# A minibinder against ribosomal RNA methyltransferase H

The target was ribosomal RNA large subunit methyltransferase H from Rhodospirillales, or possibly one domain of it. Its binding site combined helical surfaces with an adjoining loop, and the binder was a helical protein of 73 residues. Every structure and outcome here was computed, not measured, with each effect judged by comparing predicted interfaces.

Target sequence: MNFNIIAVGRMKPGPLKNIWDEYQKRLWWRVTIKEVAEKNDFGKNEMRKREAKLLRANIAQGFPVIAMDQRGQTFTSEKFSDCINDFQSNGYNHLNFLIGGSNGLEKTILESCQLTLSMGLMTWPHMLARIMLIEQIYRSQCILNNHPYHK

Starting binder sequence: SSSLVSELAELLKNMKDPEAAVRLMIELMRRYQAGEISKEELLKLFAAAVEKFGNEEFEELYEEAKENLAKAS

Here is the predicted structure of the unmutated complex.
């Protein structure tokens, strides 16, 4: 399984990036992240629209798109891993994940997604949400490829 | 509860590693989502991490968390 994460904002060198890189090294699955950012400062609604355009431009076409947003379904780690397994069983070998910035995701981008997930991410600072997502992907790898995995 | 918050605040006071502080912030978010701590307790502990390490990244995490929680009803 290949994961194409498209996220608003650039993660700086530091403790957050170090934790991200640790998960990246432990993953057998290919995970790529494409960071997008609007150069100019606008009102919040216009920023969301511009950010959504940047996100859309980086989606790998022909594969499912999953948005991380409070307006979505709440999944446990087990349900999240089942979701990945179900897409894989249906013949998809790539998944797109969208993560908004501090402005959140523009509503219309959610309407074009196959699934919208709220793993409690709405209250998370967006940079912590990225770490939570890559950790959940790593956990799913452990569950699906190394049964019975226990911690 | 105030006992858990006091224990976690003491842990932060003695913490040397900013990566450990990030992992604690992630755990605090999970506990908040589970209803184990309040948003006030969460923000107090985030503020303690900012005070301990004083870096721009932790300040940004704290301010965004505060803004996000103010929007949640």
């Amino acid at each position: 399984m290949n994961f194409n994460i498209i996220a608003v904002g650039r993660m700086k060198p530091g403790p957050l990036k170090n934790i991200w890189d640790e998960y990246q090294k432990r993953l057998w699955w290919r995970v790529t992240i494409k960071e997008v950012a609007e150069k100019n400062d606008f009102g919040k609604n216009e920023m969301r629209k511009r950010e959504a355009k940047l996100l859309r431009a980086n989606i790998a076409q022909g594969f499912p798109v999953i948005a991380m947003d409070q307006r979505g379904q709440t999944f446990t780690s087990e349900k999240f891993s089942d979701c990945i397994n179900d897409f894989q069983s249906n013949g998809y070998n790539h998944l797109n994940f969208l993560i908004g910035g501090s402005n959140g995701l523009e509503k219309t981008i959610l309407e074009s997604c196959q699934l919208t997930l709220s793993m409690g991410l709405m209250t998370w600072p967006h940079m912590l949400a990225r770490i939570m997502l890559i950790e959940q992907i790593y956990r799913s790898q452990c569950i699906l490829n190394n049964h019975p995995y226990h911690k | 509860s105030s006992s858990l918050v006091s224990e976690l605040a003491e842990l932060l006071k003695n913490m040397k590693d900013p990566e450990a502080a990030v992992r604690l912030m992630i755990e605090l978010m999970r506990r908040y989502q589970a209803g184990e701590i309040s948003k006030e307790e969460l923000l107090k502990l985030f503020a303690a991490a900012v005070e301990k390490f004083g870096n721009e990244e932790f300040e940004e995490l704290y301010e965004e968390a505060k803004e996000n929680l103010a929007k949640a009803s």

On the target, Pro15, Leu16, Ile19, Leu128 and Ile131 formed a hydrophobic patch beside the loop running from Met119 to Pro125. Charged residues, including Lys12, Glu22, Lys44 and Glu135, lined the edges. The binder covered this site with helices 2 and 4. Each mutant was built on the running best, initially the starting binder, and compared with it.

## Helix 2 and the target's Pro15 to Glu22 stretch

The bottom line on E19D/R23E/R30L/F58E was far poorer predicted binding. No reliable pose emerged, leaving only the old contacts to reason from. Binder Arg23 and Arg30 had formed salt bridges with target Glu22 and Glu135, which neither glutamate nor leucine could reproduce. Bringing more negative charge toward those acidic residues probably hurt.

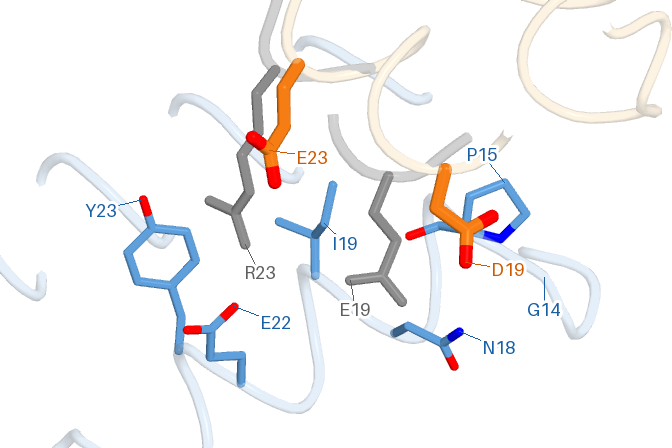
E19D and R23E laid onto the earlier pose near target Asn18, Ile19 and Glu22, with old side chains gray, new ones orange and target residues blue. In every panel, a dashed line is a polar contact in that particular model; the text goes by what most predictions agree on, which may be fewer bonds.

Engineered into the running best, P18V/E19W/R23H loosened predicted binding. Binder Val18 still touched target Pro15, but Trp19 gave up the glutamate's hydrogen bond to target Asn18 and lay against Ile19, Glu22, Tyr23 and Arg26. Binder His23 traded the salt bridge for a hydrogen bond to target Tyr23. The new contacts apparently did not repay those lost.

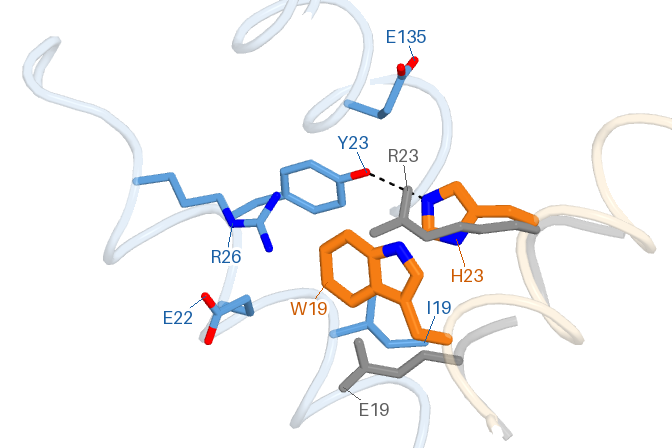
E19W and R23H near target Ile19, Glu22, Tyr23 and Arg26, with the old binder laid onto the new pose.

## The hydrophobic patch and its polar borders

Benchmarked against the running best, E56K/E57V/L61I/E67A ranked about equally for predicted binding and was not carried forward. Binder Ile61 reached the same target residues as leucine had, Leu16, Pro125 and Leu128, and Val57 stayed on Leu16. The salt bridges from binder Glu56 to target Lys12 and from Glu67 to target Lys44 disappeared, suggesting that these peripheral pairs were dispensable.

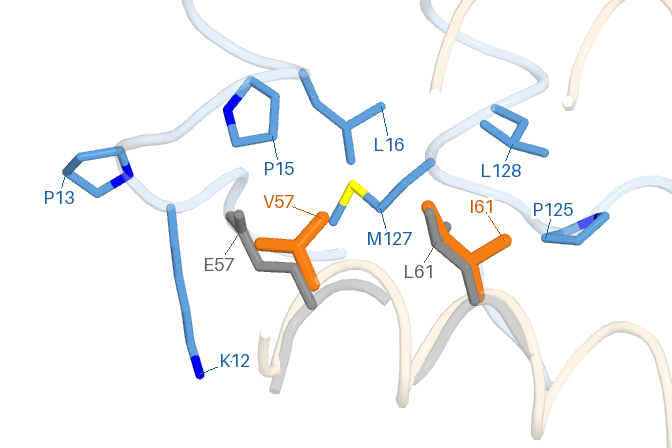
L61I and E57V beside target Pro15, Leu16, Pro125 and Leu128.

With V22L/I26L/E64L, the binder was expected to hold the target far less avidly, and the model could not place it with confidence. Binder Val22 and Ile26 had rested on the hydrophobic patch, where leucine's different branching may have fitted poorly. Binder Glu64 had hydrogen-bonded to target His126, including its backbone, which a leucine side chain cannot do.

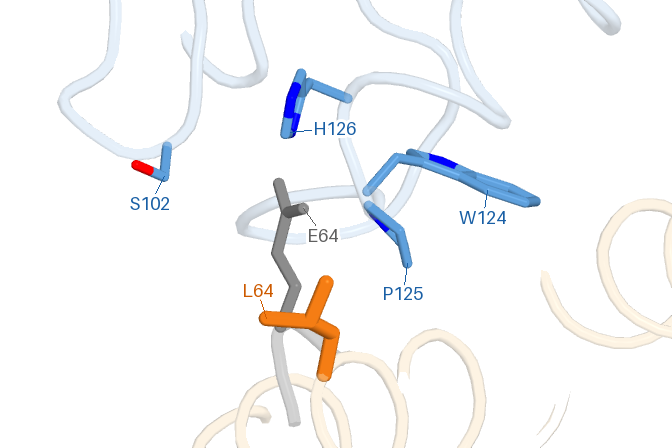
E64L beside target Ser102, Trp124, Pro125 and His126.

For E19L/M29I/E57L, the bottom line was much poorer predicted binding, again without a dependable pose. Leucine could not replace binder Glu19's hydrogen bond to target Asn18, and the shorter, branched Ile29 may have fitted target Thr123 and Trp124 less well than methionine. Neither point clearly explained so large a drop.

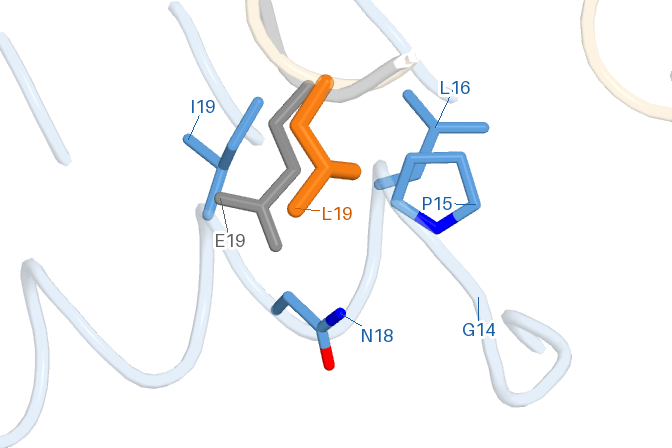
E19L laid onto the earlier pose near target Pro15, Asn18 and Ile19.

Introducing P18I/E19Q/V22F/E67R into the running best weakened modelled binding. Binder Gln19 kept the hydrogen bond to target Asn18 and added one to Pro15's backbone. However, binder Ile18 only grazed target Pro15, and Phe22 lost the valine's contact with target Ile19, perhaps because the ring was too bulky. Binder Arg67 found no steady partner, and Glu56 let go of target Lys12.

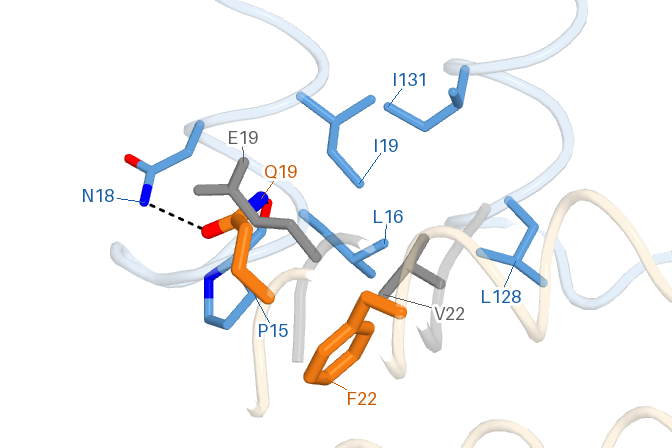
E19Q and V22F among target Pro15, Leu16, Asn18 and Ile19.

Against the running best, E19Y/I26H/E57L/N68H ranked far lower for predicted binding. The pose shifted: binder Tyr19 moved to target Tyr23, Ile131 and Glu135, while His26 left the isoleucine's seat on target Trp124, Leu128 and Ile131 and hydrogen-bonded to Met119's backbone. Binder Leu57 and His68 still found partners, but Val22 lost target Pro15 and Ile19. A polar ring plausibly suited the hydrophobic center poorly.

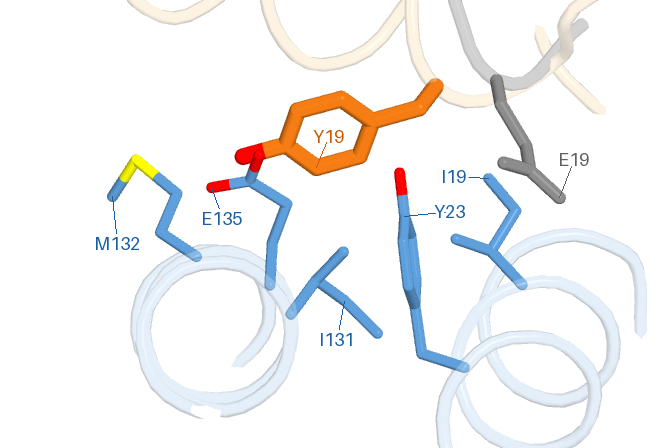
E19Y near target Tyr23, Ile131 and Glu135, with the old binder laid onto the new pose.

With R30Q/E57I/F58L/L69Q, the model suggested a far less avid binder. Binder Gln30 touched target Met132 but lacked the arginine's packing on Trp124 and salt bridge to Glu135. Binder Ile57 kept target Leu16, whereas Leu58 and Gln69 made no lasting contact. Losing both a charge pair and Leu69's packing on target Thr123 probably weakened the grip around the loop.

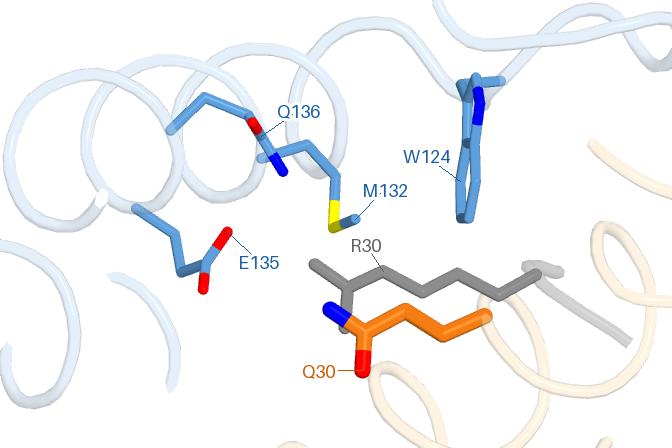
R30Q beside target Trp124, Met132, Glu135 and Gln136.

The bottom line on E56Q/E57D/E60L/E64K was far poorer computed binding, with no trustworthy pose. This mutant removed both binder glutamates that had paired with target Lys12. It also faced target His126 with lysine, whose side chain cannot accept hydrogen bonds as Glu64 could. Position 64 was a suspect, though these changes could not be separated.

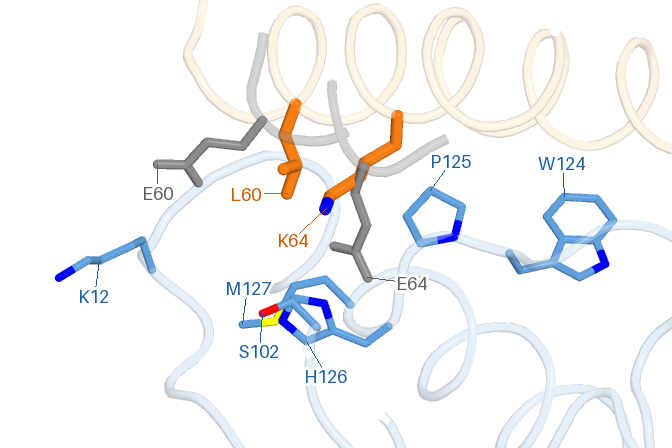
E64K and E60L near target Lys12, Ser102, Pro125 and His126.

## The Met119 to Pro125 loop and its neighbors

Engineered into the running best, M29I/R30H/N68S/A72R loosened predicted binding. Binder Ser68 hydrogen-bonded to target Thr123's backbone in place of Trp124's, and Arg72 reached the backbone of target Leu121. Yet binder Ile29 lost target Thr123, and His30 merely brushed target Met132. Histidine, short and mostly uncharged, was probably a poor stand-in for arginine beside target Trp124 and Glu135.

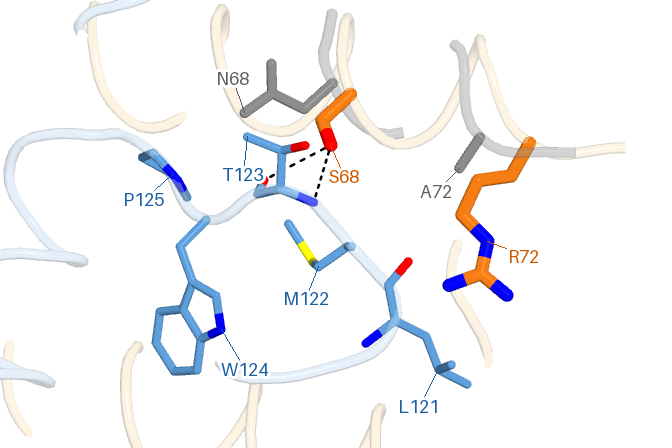
N68S and A72R along target Leu121, Met122, Thr123 and Trp124.

Benchmarked against the running best, I26M/R30K/A72M ranked higher for predicted binding and took its place. Binder Met26 kept target Trp124 and Ile131 while trading Leu128 for Met132. Binder Lys30 preserved the Trp124 packing and Glu135 salt bridge, despite nearing target Arg139's like charge. Binder Met72 settled on target Met122, which alanine had scarcely reached. Flexible hydrophobic packing may have outweighed the loss of binder Glu60's salt bridge and Asn68's hydrogen bond.

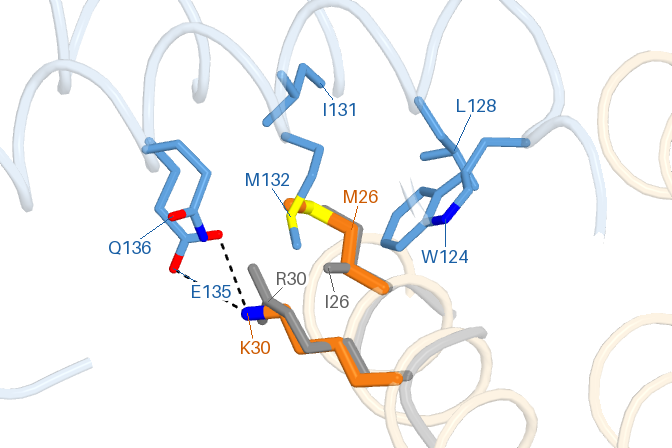
I26M and R30K beside target Trp124, Ile131, Met132 and Glu135.

With Q33N/A49V/E57D/A65L, the binder was predicted to hold the target more avidly, and this mutant became the running best. Binder Asn33 hydrogen-bonded to target Gly120's backbone, where glutamine had lately only packed. Binder Asp57 stayed on target Leu16 and paired with Lys12, as Glu60 once more did. These polar contacts were the likelier contributors, since binder Val49 made no steady contact and Leu65 touched target Pro125 more lightly than alanine had.

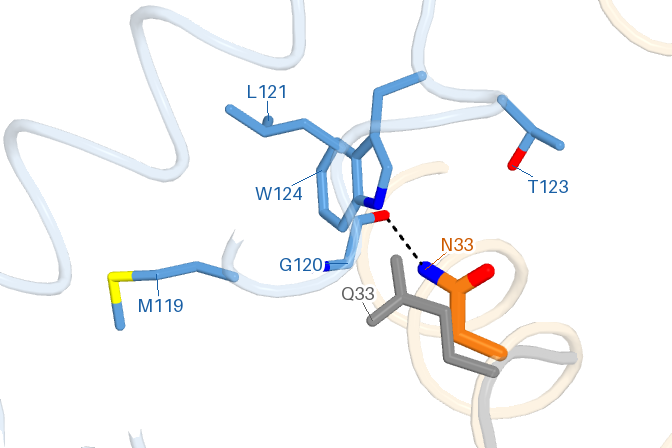
Q33N beside target Met119, Gly120, Leu121 and Trp124.

For E19N/R23P/M25L/Y32A, the bottom line was improved predicted binding, making it the new running best. Binder Asn19 kept the hydrogen bond to target Asn18, and Leu25 hardly touched target Leu128, like the methionine before it. Binder Pro23 gave up the Glu22 salt bridge but also removed a positive charge near target Arg26. Replacing binder Tyr32 with alanine moved its contact from target Thr123 to Met122, and Asn33 switched to the backbones of target Leu121 and Met122. The smaller neighbor may have let the loop sit closer.

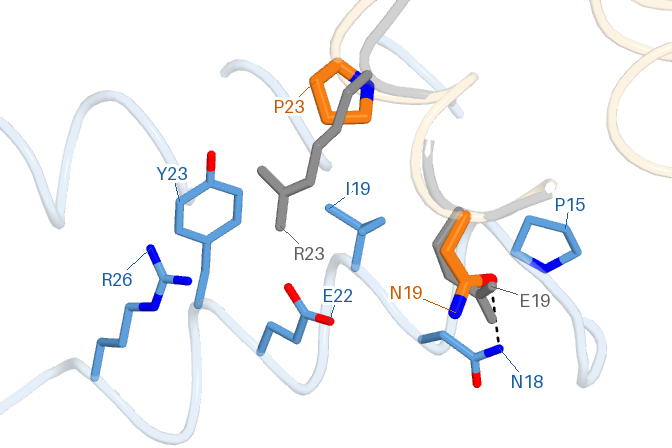
E19N and R23P near target Asn18, Ile19, Glu22 and Arg26.

## Around His126 and Met122

Built into the running best, P18A/D57N/E64F/L69R greatly loosened predicted binding. Binder Phe64 lay on target Thr123, Trp124 and Pro125 but made no hydrogen bond to His126. Binder Asn57 lost a hydrogen bond to target Leu16's backbone, Arg69 left target Met122, and Met26 came off target Trp124 and Leu128. The added packing, including binder Ala18 on target Pro15, apparently could not replace those anchors.

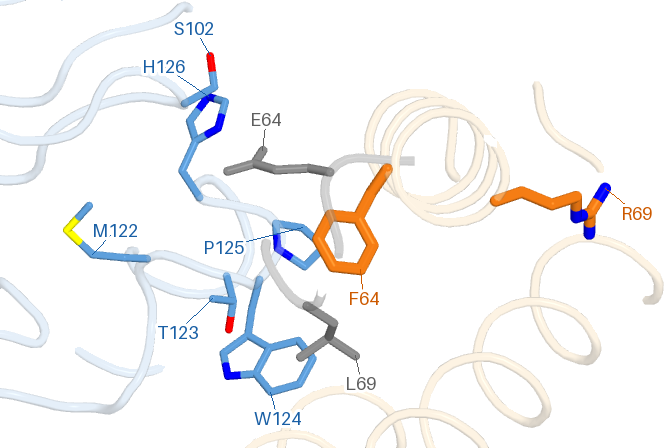
E64F and L69R near target Met122, Thr123, Pro125 and His126.

Compared with the running best, A32K/N33F/E60Q/L61A ranked lower for predicted binding. Binder Lys32 left target Met122, and Phe33 touched Gly120 without the asparagine's backbone hydrogen bonds. Binder Gln60 lost the salt bridge to target Lys12. Binder Ala61 kept target Pro125 but was probably too short to reach Leu16 and Leu128.

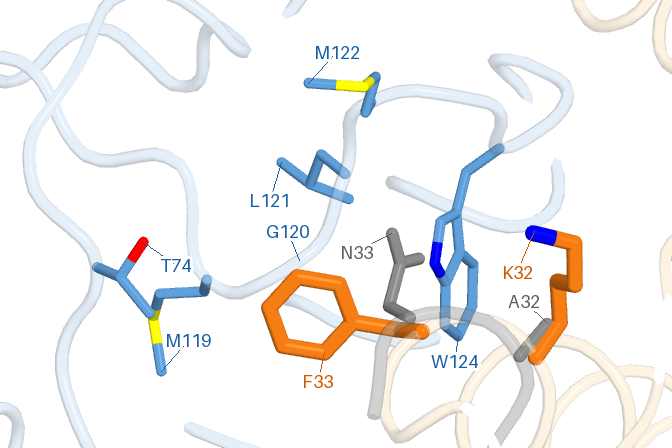
N33F and A32K beside target Gly120, Leu121 and Met122.

With N19Y/N33L/M72F, the binder was expected to hold the target much less avidly. Binder Tyr19 lost the hydrogen bond to target Asn18 and only skimmed Ile19. Binder Leu33 packed against target Met122 and Trp124 without bonding to the loop's backbone, while Phe72 lost the methionine's contacts with target Leu121 and Met122. Extra hydrophobicity seemed a poor trade for polar pairing and flexible fit.

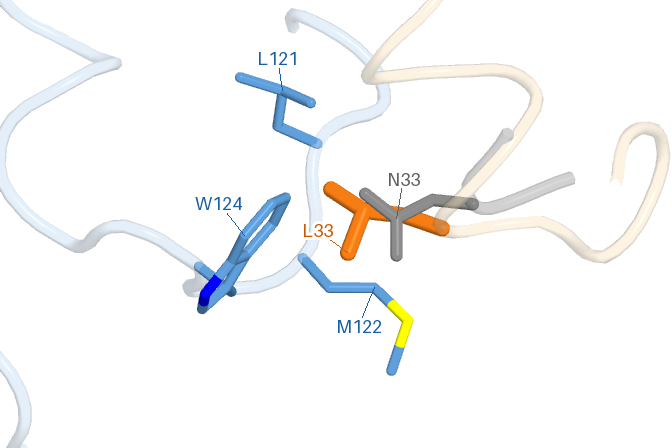
N33L near target Leu121, Met122 and Trp124, with the old binder laid onto the new pose.

The bottom line on L25G/A32E/L69F was poorer predicted binding. Binder Glu32 and Phe69 both left target Met122 for Thr123, which the glutamate only just touched. Binder Asn33, though unchanged, reverted from the backbones of target Leu121 and Met122 to Gly120's. The larger side chains may have displaced the loop, and glycine may have destabilized helix 2.

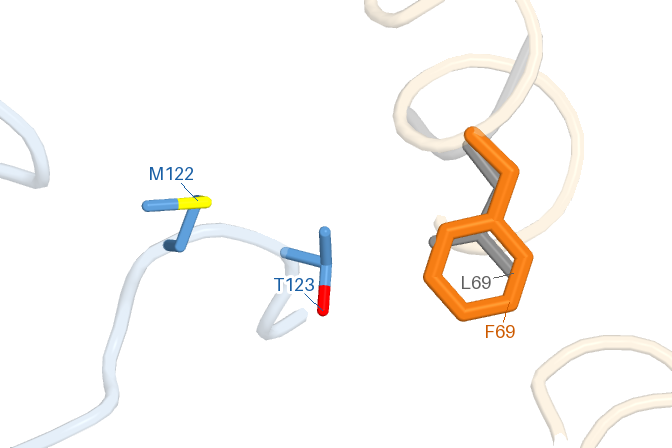
L69F beside target Met122 and Thr123.

## The whole interface

The overall best design combined I26M/R30K/A72M, Q33N/A49V/E57D/A65L and E19N/R23P/M25L/Y32A. It ranked far above the start for predicted binding, with a confidently modelled interface.

Final binder sequence: SSSLVSELAELLKNMKDPNAAVPLLMELMKRANAGEISKEELLKLFAAVVEKFGNEDFEELYEELKENLAKMS

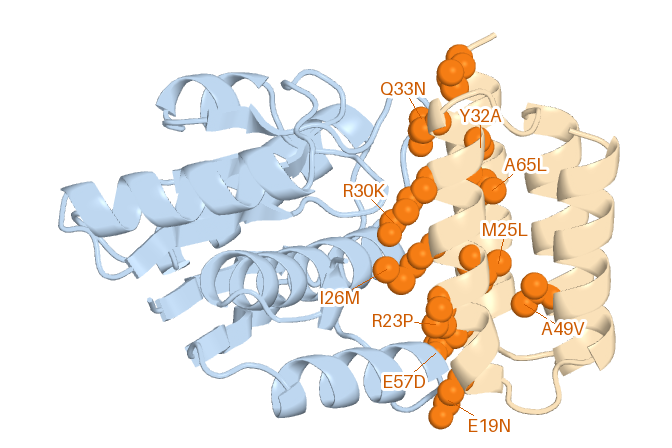
The final complex, with the target pale blue, the binder pale orange and side chains differing from the start as orange spheres.

No substitution was tested alone, so the preferences were inferred from groups. The predictions favored a nonpolar center: binder Val22 on target Pro15, Leu16 and Ile19, Met26 and Met29 against target Trp124, and leucine or isoleucine at position 61. Around target Met122, they favored a small residue at binder position 32, leucine at 69 and methionine at 72.

They also favored precise polar partners: binder Asn19 for target Asn18, Asn33 for the loop's backbone, Asp57 and Glu60 toward target Leu16 and Lys12, and Glu64 for target His126. Every mutant replacing Glu64 fared far worse. Binder position 30 seemed to want a long, basic side chain on target Trp124, although its salt bridge to Glu135 was not evident in the final model.

The predictions argued against aromatic or aliphatic replacements at binder positions 19, 33 and 64, rings at 22 and 26, shortening position 61, and polar residues at 69. The original salt bridges from binder positions 23, 56 and 67 appeared expendable.